User: The target is the effector-binding transcription activator from Bacillota, possibly just one domain of it.

Target sequence: MLQEGAGIKRMPVLTVAYLNRKGPLDGLPAACRELYAWVKSRGYQVAGPPIGVYHSNPLDVPPQELLWEAQLPLKPGTPLSEPLNDGPGVKKVPAREVAYTFNRGAFTTVGAVMRALFAWIFANGYRLAGPAEEVYLNDLESTPIAEMETEVRFPIEKRVPRRS

Starting nanobody, numbered sequentially along the chain: QVQLVETGGGLVQAGGSLRLSCAASGSTPNIYLAGWFRQAPGKEREFVATIRLFNGSPYYADSVKGRFTISRDNGKNMVYLQMHSLKPEDTAIYYCAASWNAEREIPEKYAYWGQGTQVTVSS

Predicted structure:
Amino acid sequence: MLQEGAGIKRMPVLTVAYLNRKGPLDGLPAACRELYAWVKSRGYQVAGPPIGVYHSNPLDVPPQELLWEAQLPLKPGTPLSEPLNDGPGVKKVPAREVAYTFNRGAFTTVGAVMRALFAWIFANGYRLAGPAEEVYLNDLESTPIAEMETEVRFPIEKRVPRRS
Amino acid sequence: QVQLVETGGGLVQAGGSLRLSCAASGSTPNIYLAGWFRQAPGKEREFVATIRLFNGSPYYADSVKGRFTISRDNGKNMVYLQMHSLKPEDTAIYYCAASWNAEREIPEKYAYWGQGTQVTVSS
Repeated sequence: MLQEGAGIKRMPVLTVAYLNRKGPLDGLPAACRELYAWVKSRGYQVAGPPIGVYHSNPLDVPPQELLWEAQLPLKPGTPLSEPLNDGPGVKKVPAREVAYTFNRGAFTTVGAVMRALFAWIFANGYRLAGPAEEVYLNDLESTPIAEMETEVRFPIEKRVPRRS
Repeated sequence: QVQLVETGGGLVQAGGSLRLSCAASGSTPNIYLAGWFRQAPGKEREFVATIRLFNGSPYYADSVKGRFTISRDNGKNMVYLQMHSLKPEDTAIYYCAASWNAEREIPEKYAYWGQGTQVTVSS
């Protein structure tokens, strides 16, 4: 059972600066720092909190093999771009429904929250439609990980009834 | 794209009560906190109260704790500040503010601001 409860909301189309990474999640603050610096150097405007996207479940793979993405929401209309080498790019994330909850802690505690939220999603007649996301509501550079306030969410869609 | 509009300011005698309202419009799927700051002439903007929109948990500056109550009505996109036992030192322009950041007291962490409403407490 989730301590904060859970909800469903519709996310609009987002324009995000992004970086794809592989390796331990303790690299996420550095990736976000790189994104902020890059966005500033381009004169783009930040329009939301940083987001970690878990392309691999941290409970299922060793830290060196984790695939994840740092995202930084930008003002709509920011020019799209492909990454140069392994640097940042800008892309759109489509509108979608998400299930969400709030958590204290990040990275190291997110697996338990993801498991609980998944159980809630399934019990409510939905299935996952994309990877888990963690939204960081405090400054990643100055906030101890155990004290970080976060939103944890999954893209979802309604389950299709099975034909008999 | 969020717009915040305050109402309910005015002149009130010391010891009196006043209720401020903040109406939000626009798309706000990432707003985590909404609340109130105030600024007296010649002073820096100071934190008054904030509320977590998801669950209604309030947080107050020490100077107003016990006298002010913040609440919200998510169905109407409203945040309220009920002020009791008003003192002349509560005289200020009161600003509604909203944030996607969990930092409660730092004005620079709030992304959206209203235009302000004057509260004057006469002695």

Reply: All structures and binding outcomes discussed here are computed predictions, not measurements.

User: The first round makes the change Y32I in CDR1. Binder Y32 rests against target F102 and L137 and hydrogen-bonds to target E149. Does this improve binding over the parent, the best design so far?

Reply: No, predicted binding is on a par, so the parent stays. I32 keeps only the L137 contact. Elsewhere, binder R52 gains a salt bridge to target E149, and binder N101 and K109 engage target D139, which may offset the loss.

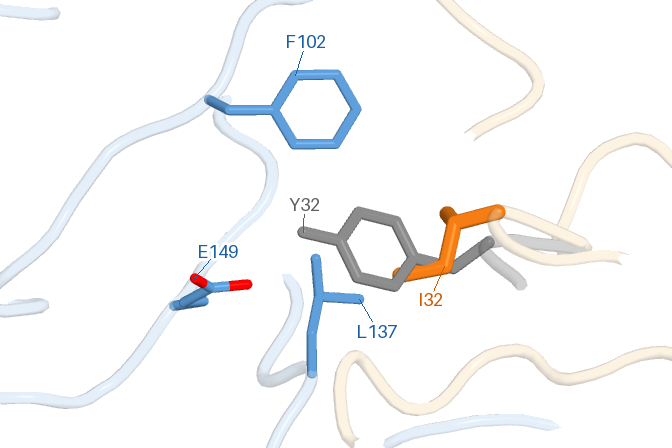
Y32I is shown with the old side chain in gray, the new one in orange, and target F102, L137 and E149 in blue. Throughout, dashed lines are the polar contacts of just the one model drawn; some don't hold up in repeat predictions, and the text doesn't count them.

User: Binder R104, in CDR3, forms a salt bridge with target E149. Does R104H weaken binding?

Reply: Yes, it is predicted to, and R104 stays. No reliable pose emerges, so the new contacts are unknown. Histidine is shorter and mostly neutral, probably making it a poorer partner for the glutamate.

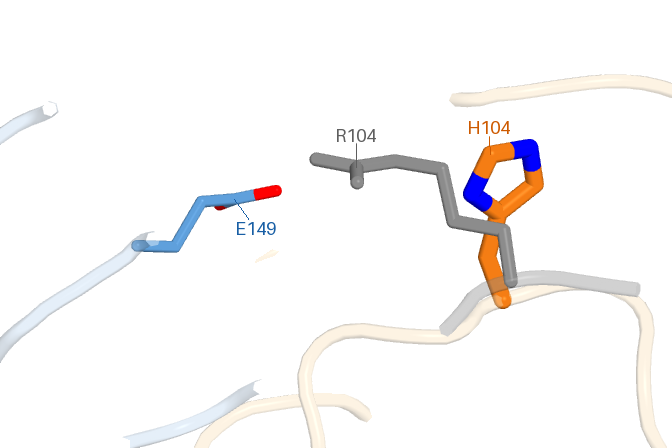
R104H is shown with target E149.

User: In CDR1, P29 lies against target P12 and makes a backbone hydrogen bond to target K9. Explain what P29Y does to binding.

Reply: It enhances predicted binding and joins the parent. Y29 keeps the hydrogen bond and now covers target M11, P12 and L14. The broad ring probably buries more of this nonpolar patch than proline can reach.

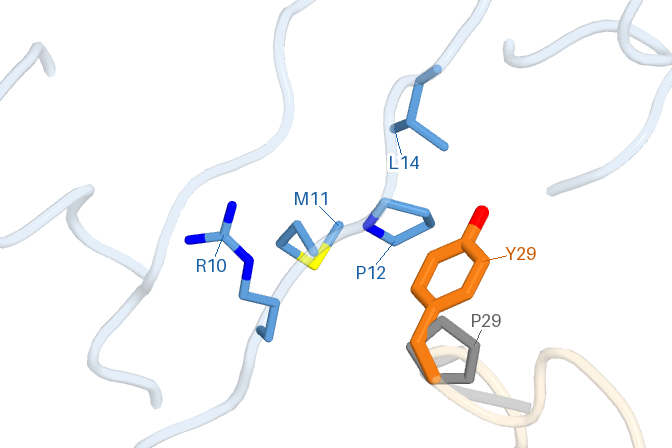
P29Y is shown with target R10, M11, P12 and L14.

User: N101, in CDR3, only grazes target L137. Does the N101T version bind better than the parent?

Reply: Yes, modelled binding improves, and N101T is carried forward. T101 still just grazes L137, but binder E103 gains a hydrogen bond to target N138. Branched threonine restricts the backbone, so it may help indirectly by positioning the loop.

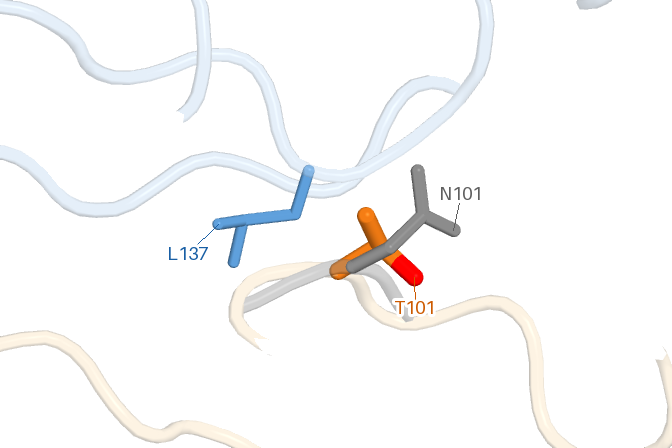
N101T is shown with target L137.

User: A34, in CDR1, has no lasting contact with the target. Does A34M weaken binding?

Reply: No, predicted binding looks unaffected, and the parent keeps A34. Methionine finds no consistent partner either, so its extra length apparently adds nothing to the interface.

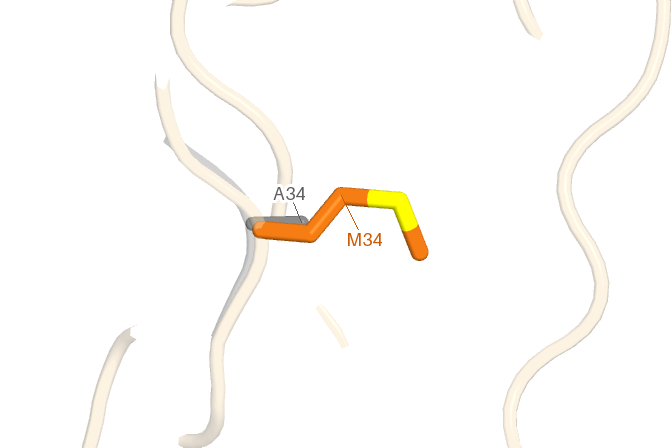
A34M is shown, with no target residue near enough to draw.

User: F54, in CDR2, sits against target E4, Y100 and F102. What does F54G do to binding?

Reply: It impairs computed binding, so F54 stays. Glycine makes no stable contact with the target. Removing the ring probably leaves the target's two aromatic side chains uncovered, and may loosen the loop as well.

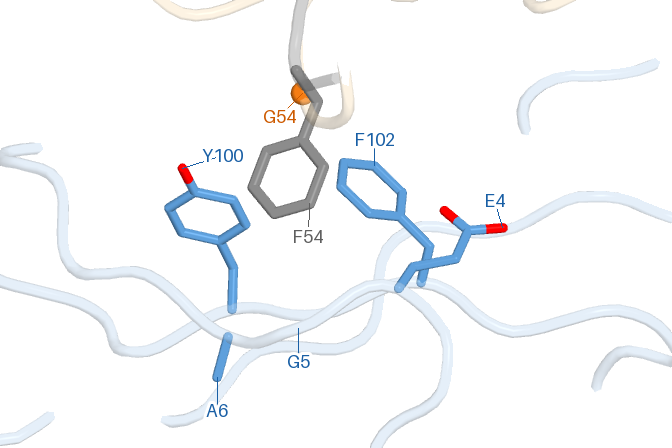
F54G is shown with target E4, G5, A6, Y100 and F102.

User: Binder Y29 covers target M11, P12 and L14, with its backbone hydrogen-bonded to target K9. Does Y29L improve on the parent?

Reply: No, predicted binding declines sharply, and Y29 is retained. L29 merely brushes target K9, R10 and P12, and the hydrogen bond is gone. Being hydrophobic seems insufficient here, as leucine lacks tyrosine's reach and flat face.

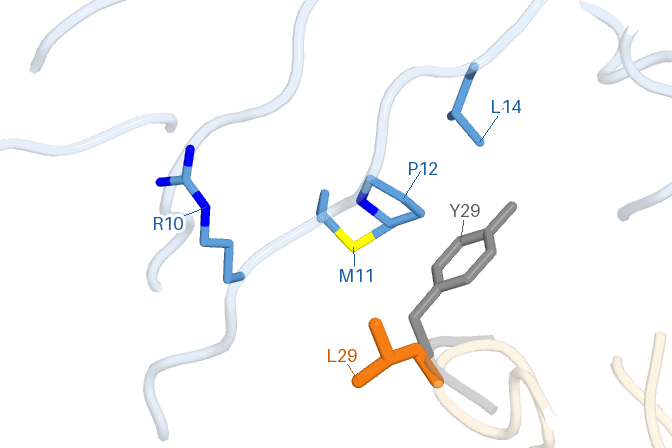
Y29L is shown with target R10, M11, P12 and L14.

User: R52, in CDR2, makes a salt bridge with target E4. Does R52S weaken binding?

Reply: Yes, in the prediction it does, so R52 stays. Serine has no steady hold on the target, and binder Y32 loses its hydrogen bond to target E149. Binder N55 picks up a hydrogen bond to target E4, but this neutral partner apparently cannot replace the charge pair.

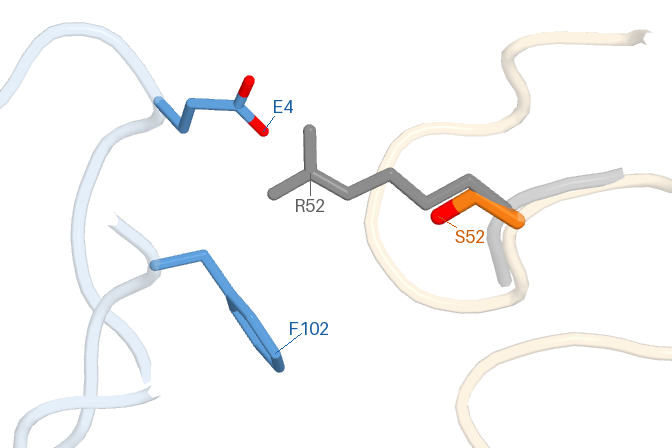
R52S is shown with target E4 and F102.

User: S27, in CDR1, lightly touches target P12. Explain how S27T affects binding.

Reply: It leaves predicted binding about the same and is not adopted. T27 settles against P12, and binder N30 gains a hydrogen bond to the backbone of target A47. The contacts do not explain why these additions bring no benefit.

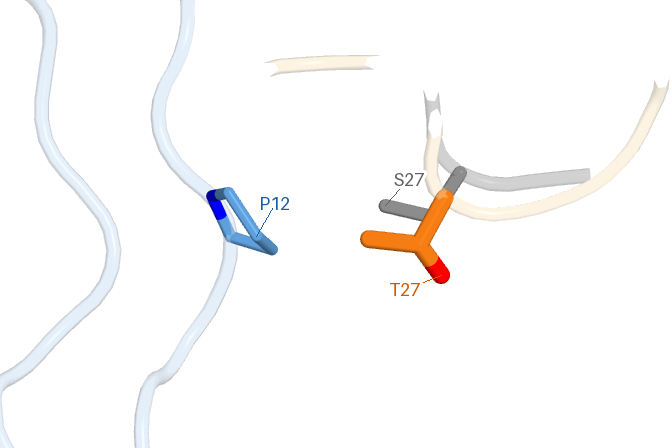
S27T is shown with target P12.

User: Binder W100, in CDR3, lies along target A47, G48 and P49. Compared with the parent, does W100M improve binding?

Reply: Yes, predicted binding improves, and this becomes the parent. M100 touches just G48 and P49. Binder F54 gains contact with target G5, while binder Y29 loses target L14. The contacts offer no clear explanation, though a less bulky side chain may sit more easily against this target loop.

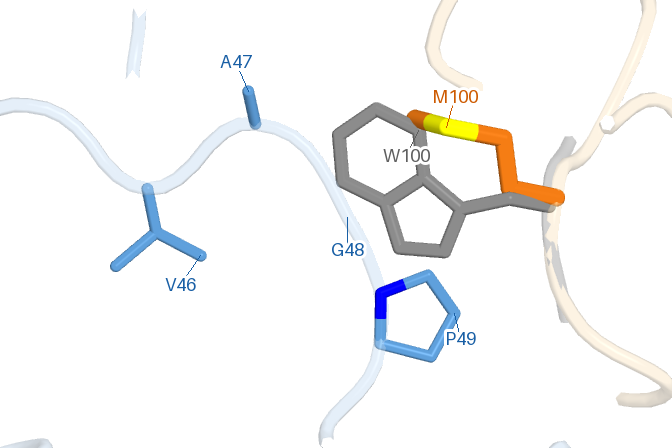
W100M is shown with target V46, A47, G48 and P49.

User: Binder Y29 now rests on target M11 and P12 and still hydrogen-bonds to target K9. Does Y29L weaken binding in this parent?

Reply: Yes, modelled binding weakens, so Y29 stays. This time leucine preserves the backbone hydrogen bond, but leans on K9 instead of M11 and P12. That suggests the ring's packing matters in its own right.

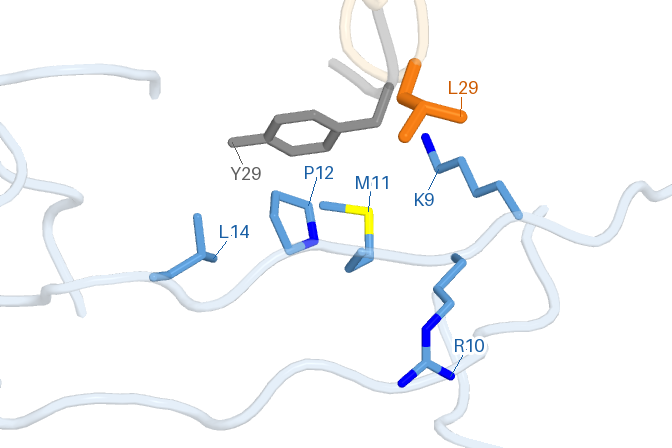
Y29L is shown with target K9, R10, M11, P12 and L14.

User: Binder A34 still has no regular partner on the target. What does A34M do now?

Reply: It again leaves expected binding unchanged, and A34 remains. M34 forms no lasting contact, probably because the position is too far from the target surface.

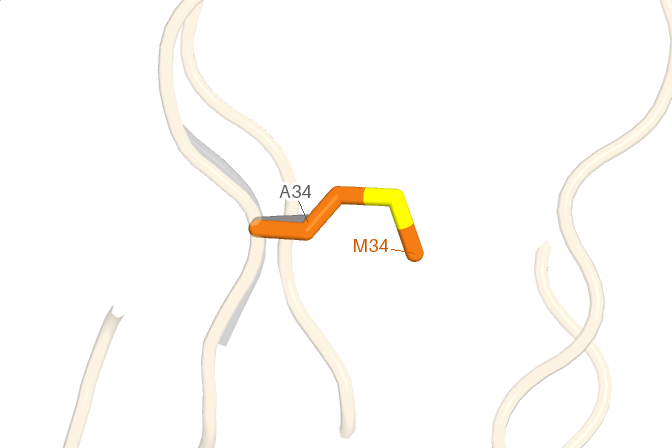
A34M is shown without target residues, as none lies close enough.

User: E105, in CDR3, makes no consistent contact with the target. Does E105R bind better than the parent?

Reply: No, computed binding is on a par, so E105 stays. Arginine does not engage the target either. Although the site has several acidic residues, a positive charge probably needs to be placed near one to help.

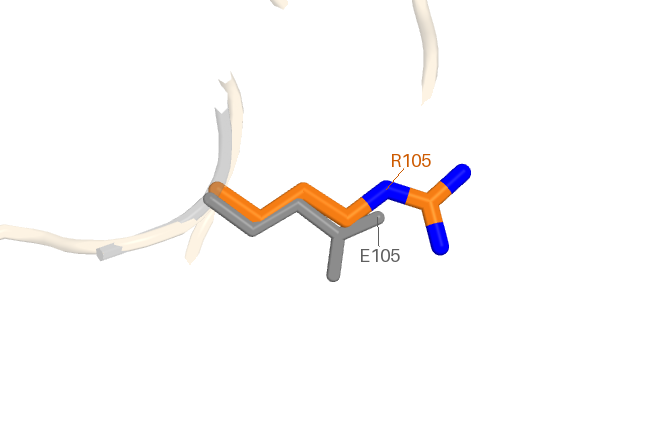
E105R is shown, with no target residue within drawing range.

User: Binder A102, in CDR3, nestles against target L137 and E149, and its backbone hydrogen-bonds to that of L137. Does A102Q weaken binding?

Reply: No, predicted binding looks unaffected, and the parent stands. Q102 keeps all those contacts, while binder Y29 regains target L14 and binder E103 presses against target N138. A bond between backbones needs no particular side chain, which may explain the tolerance.

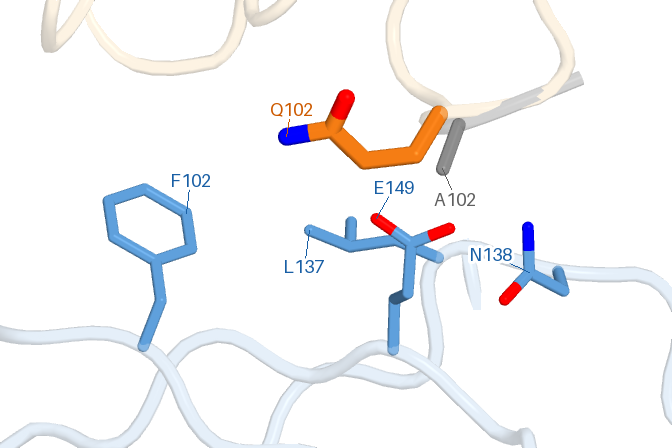
A102Q is shown with target F102, L137, N138 and E149.

User: Starting from the same alanine, with its contacts to target L137 and E149, explain what A102R does.

Reply: It leaves modelled binding unchanged, so A102 stays. R102 keeps alanine's contacts, reaches target F102 and forms salt bridges with target E4 and E149. Binder Y29, Y32 and R52 gain contacts with target L14, R153 and E149, respectively. However, binder R104 loses its bridge to E149, so the arginines may be competing for one carboxylate with no net gain.

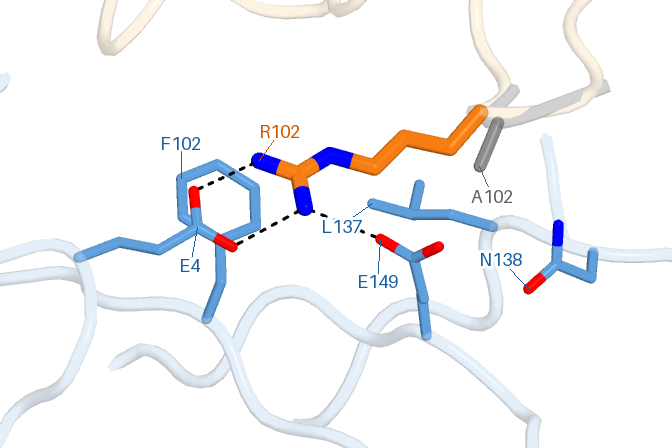
A102R is shown with target E4, F102, L137, N138 and E149.

User: Binder M100 lies against target G48 and P49. Does M100E improve binding over the parent?

Reply: No, predicted binding is comparable, and M100 is kept. E100 touches only P49. Tolerance of a charge suggests that this position is partly exposed to water.

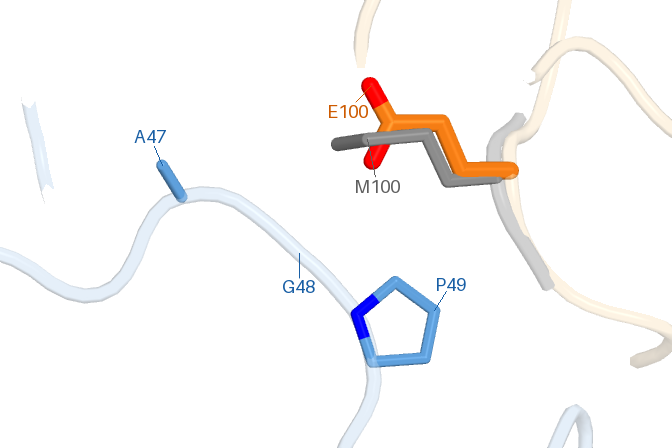
M100E is shown with target A47, G48 and P49.

User: Binder F54 now contacts target E4, G5, A6, Y100 and F102. Does F54L weaken binding?

Reply: Yes, predicted binding falls steeply, so F54 stays. L54 touches target Y100, T101 and F102 but loses E4, G5 and A6. New contacts from binder Y29 to target L14, and from binder R52 to target F102 and E149, do not compensate. The flat phenyl ring probably spans the target's loop and aromatic strand residues in a way leucine cannot.

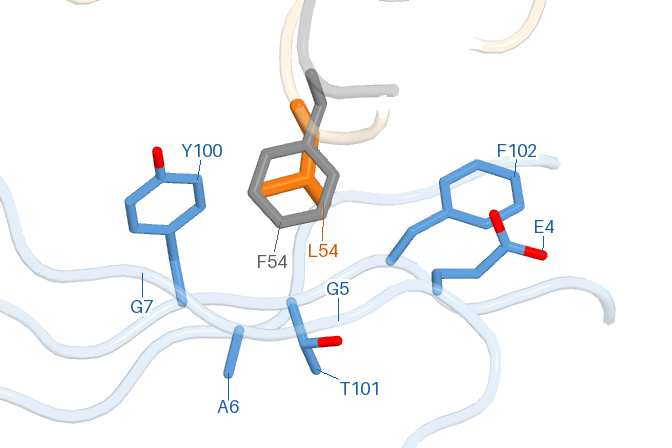
F54L is shown with target E4, G5, A6, G7, Y100, T101 and F102.

User: Back at binder M100, resting on target G48 and P49, what does M100V do to binding?

Reply: It leaves computed binding about the same, and M100 remains. V100 touches only P49, and binder Y29 regains target L14. Since methionine, glutamate and valine fare alike, the earlier gain probably owes more to removing tryptophan than to adding methionine.

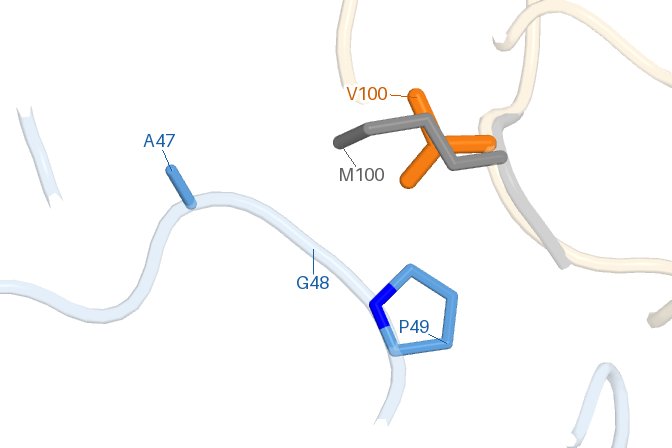
M100V is shown with target A47, G48 and P49.

User: Which design is best overall?

Reply: The one carrying P29Y, W100M and N101T. It is predicted to bind far better than the start, and its interface is modelled with confidence.

Its sequence is: QVQLVETGGGLVQAGGSLRLSCAASGSTYNIYLAGWFRQAPGKEREFVATIRLFNGSPYYADSVKGRFTISRDNGKNMVYLQMHSLKPEDTAIYYCAASMTAEREIPEKYAYWGQGTQVTVSS

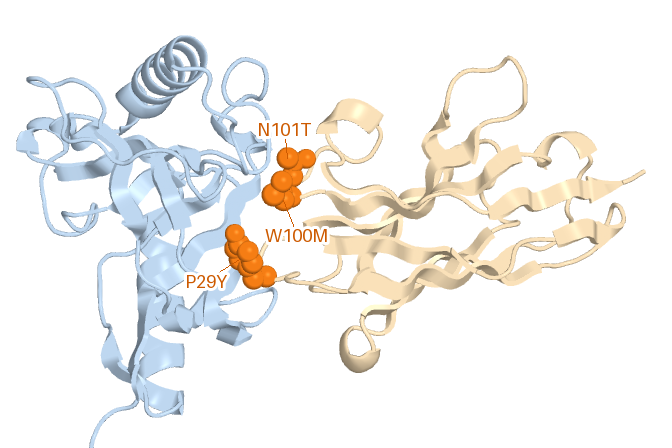
The whole final complex is shown with the target in pale blue, the binder in pale orange, and the side chains changed by P29Y, W100M and N101T as orange spheres.

User: What does this target want from a binder?

Reply: The predictions favor two aromatic anchors. Binder Y29 covers target M11 and P12 while its backbone bonds to target K9. Binder F54 spans target E4 to A6 and target Y100 and F102. They also favor long, positive side chains at binder 52 and 104, where arginines pair with target E4 and E149, respectively.

In CDR3, they prefer something smaller than tryptophan at 100, and threonine at 101, which may help binder E103 hydrogen-bond to target N138 and the backbone of target D139. Binder 102 holds the backbone of target L137 whether it is alanine, glutamine or arginine. Binder Y32 contacts target F102, L137 and E149, though isoleucine does about as well in the starting design.

The changes tried at binder 27, 34 and 105 offer no predicted gain. What the predictions advise against is leucine at either aromatic anchor, glycine at 54, and trading the arginines at 52 and 104 for shorter, largely uncharged residues.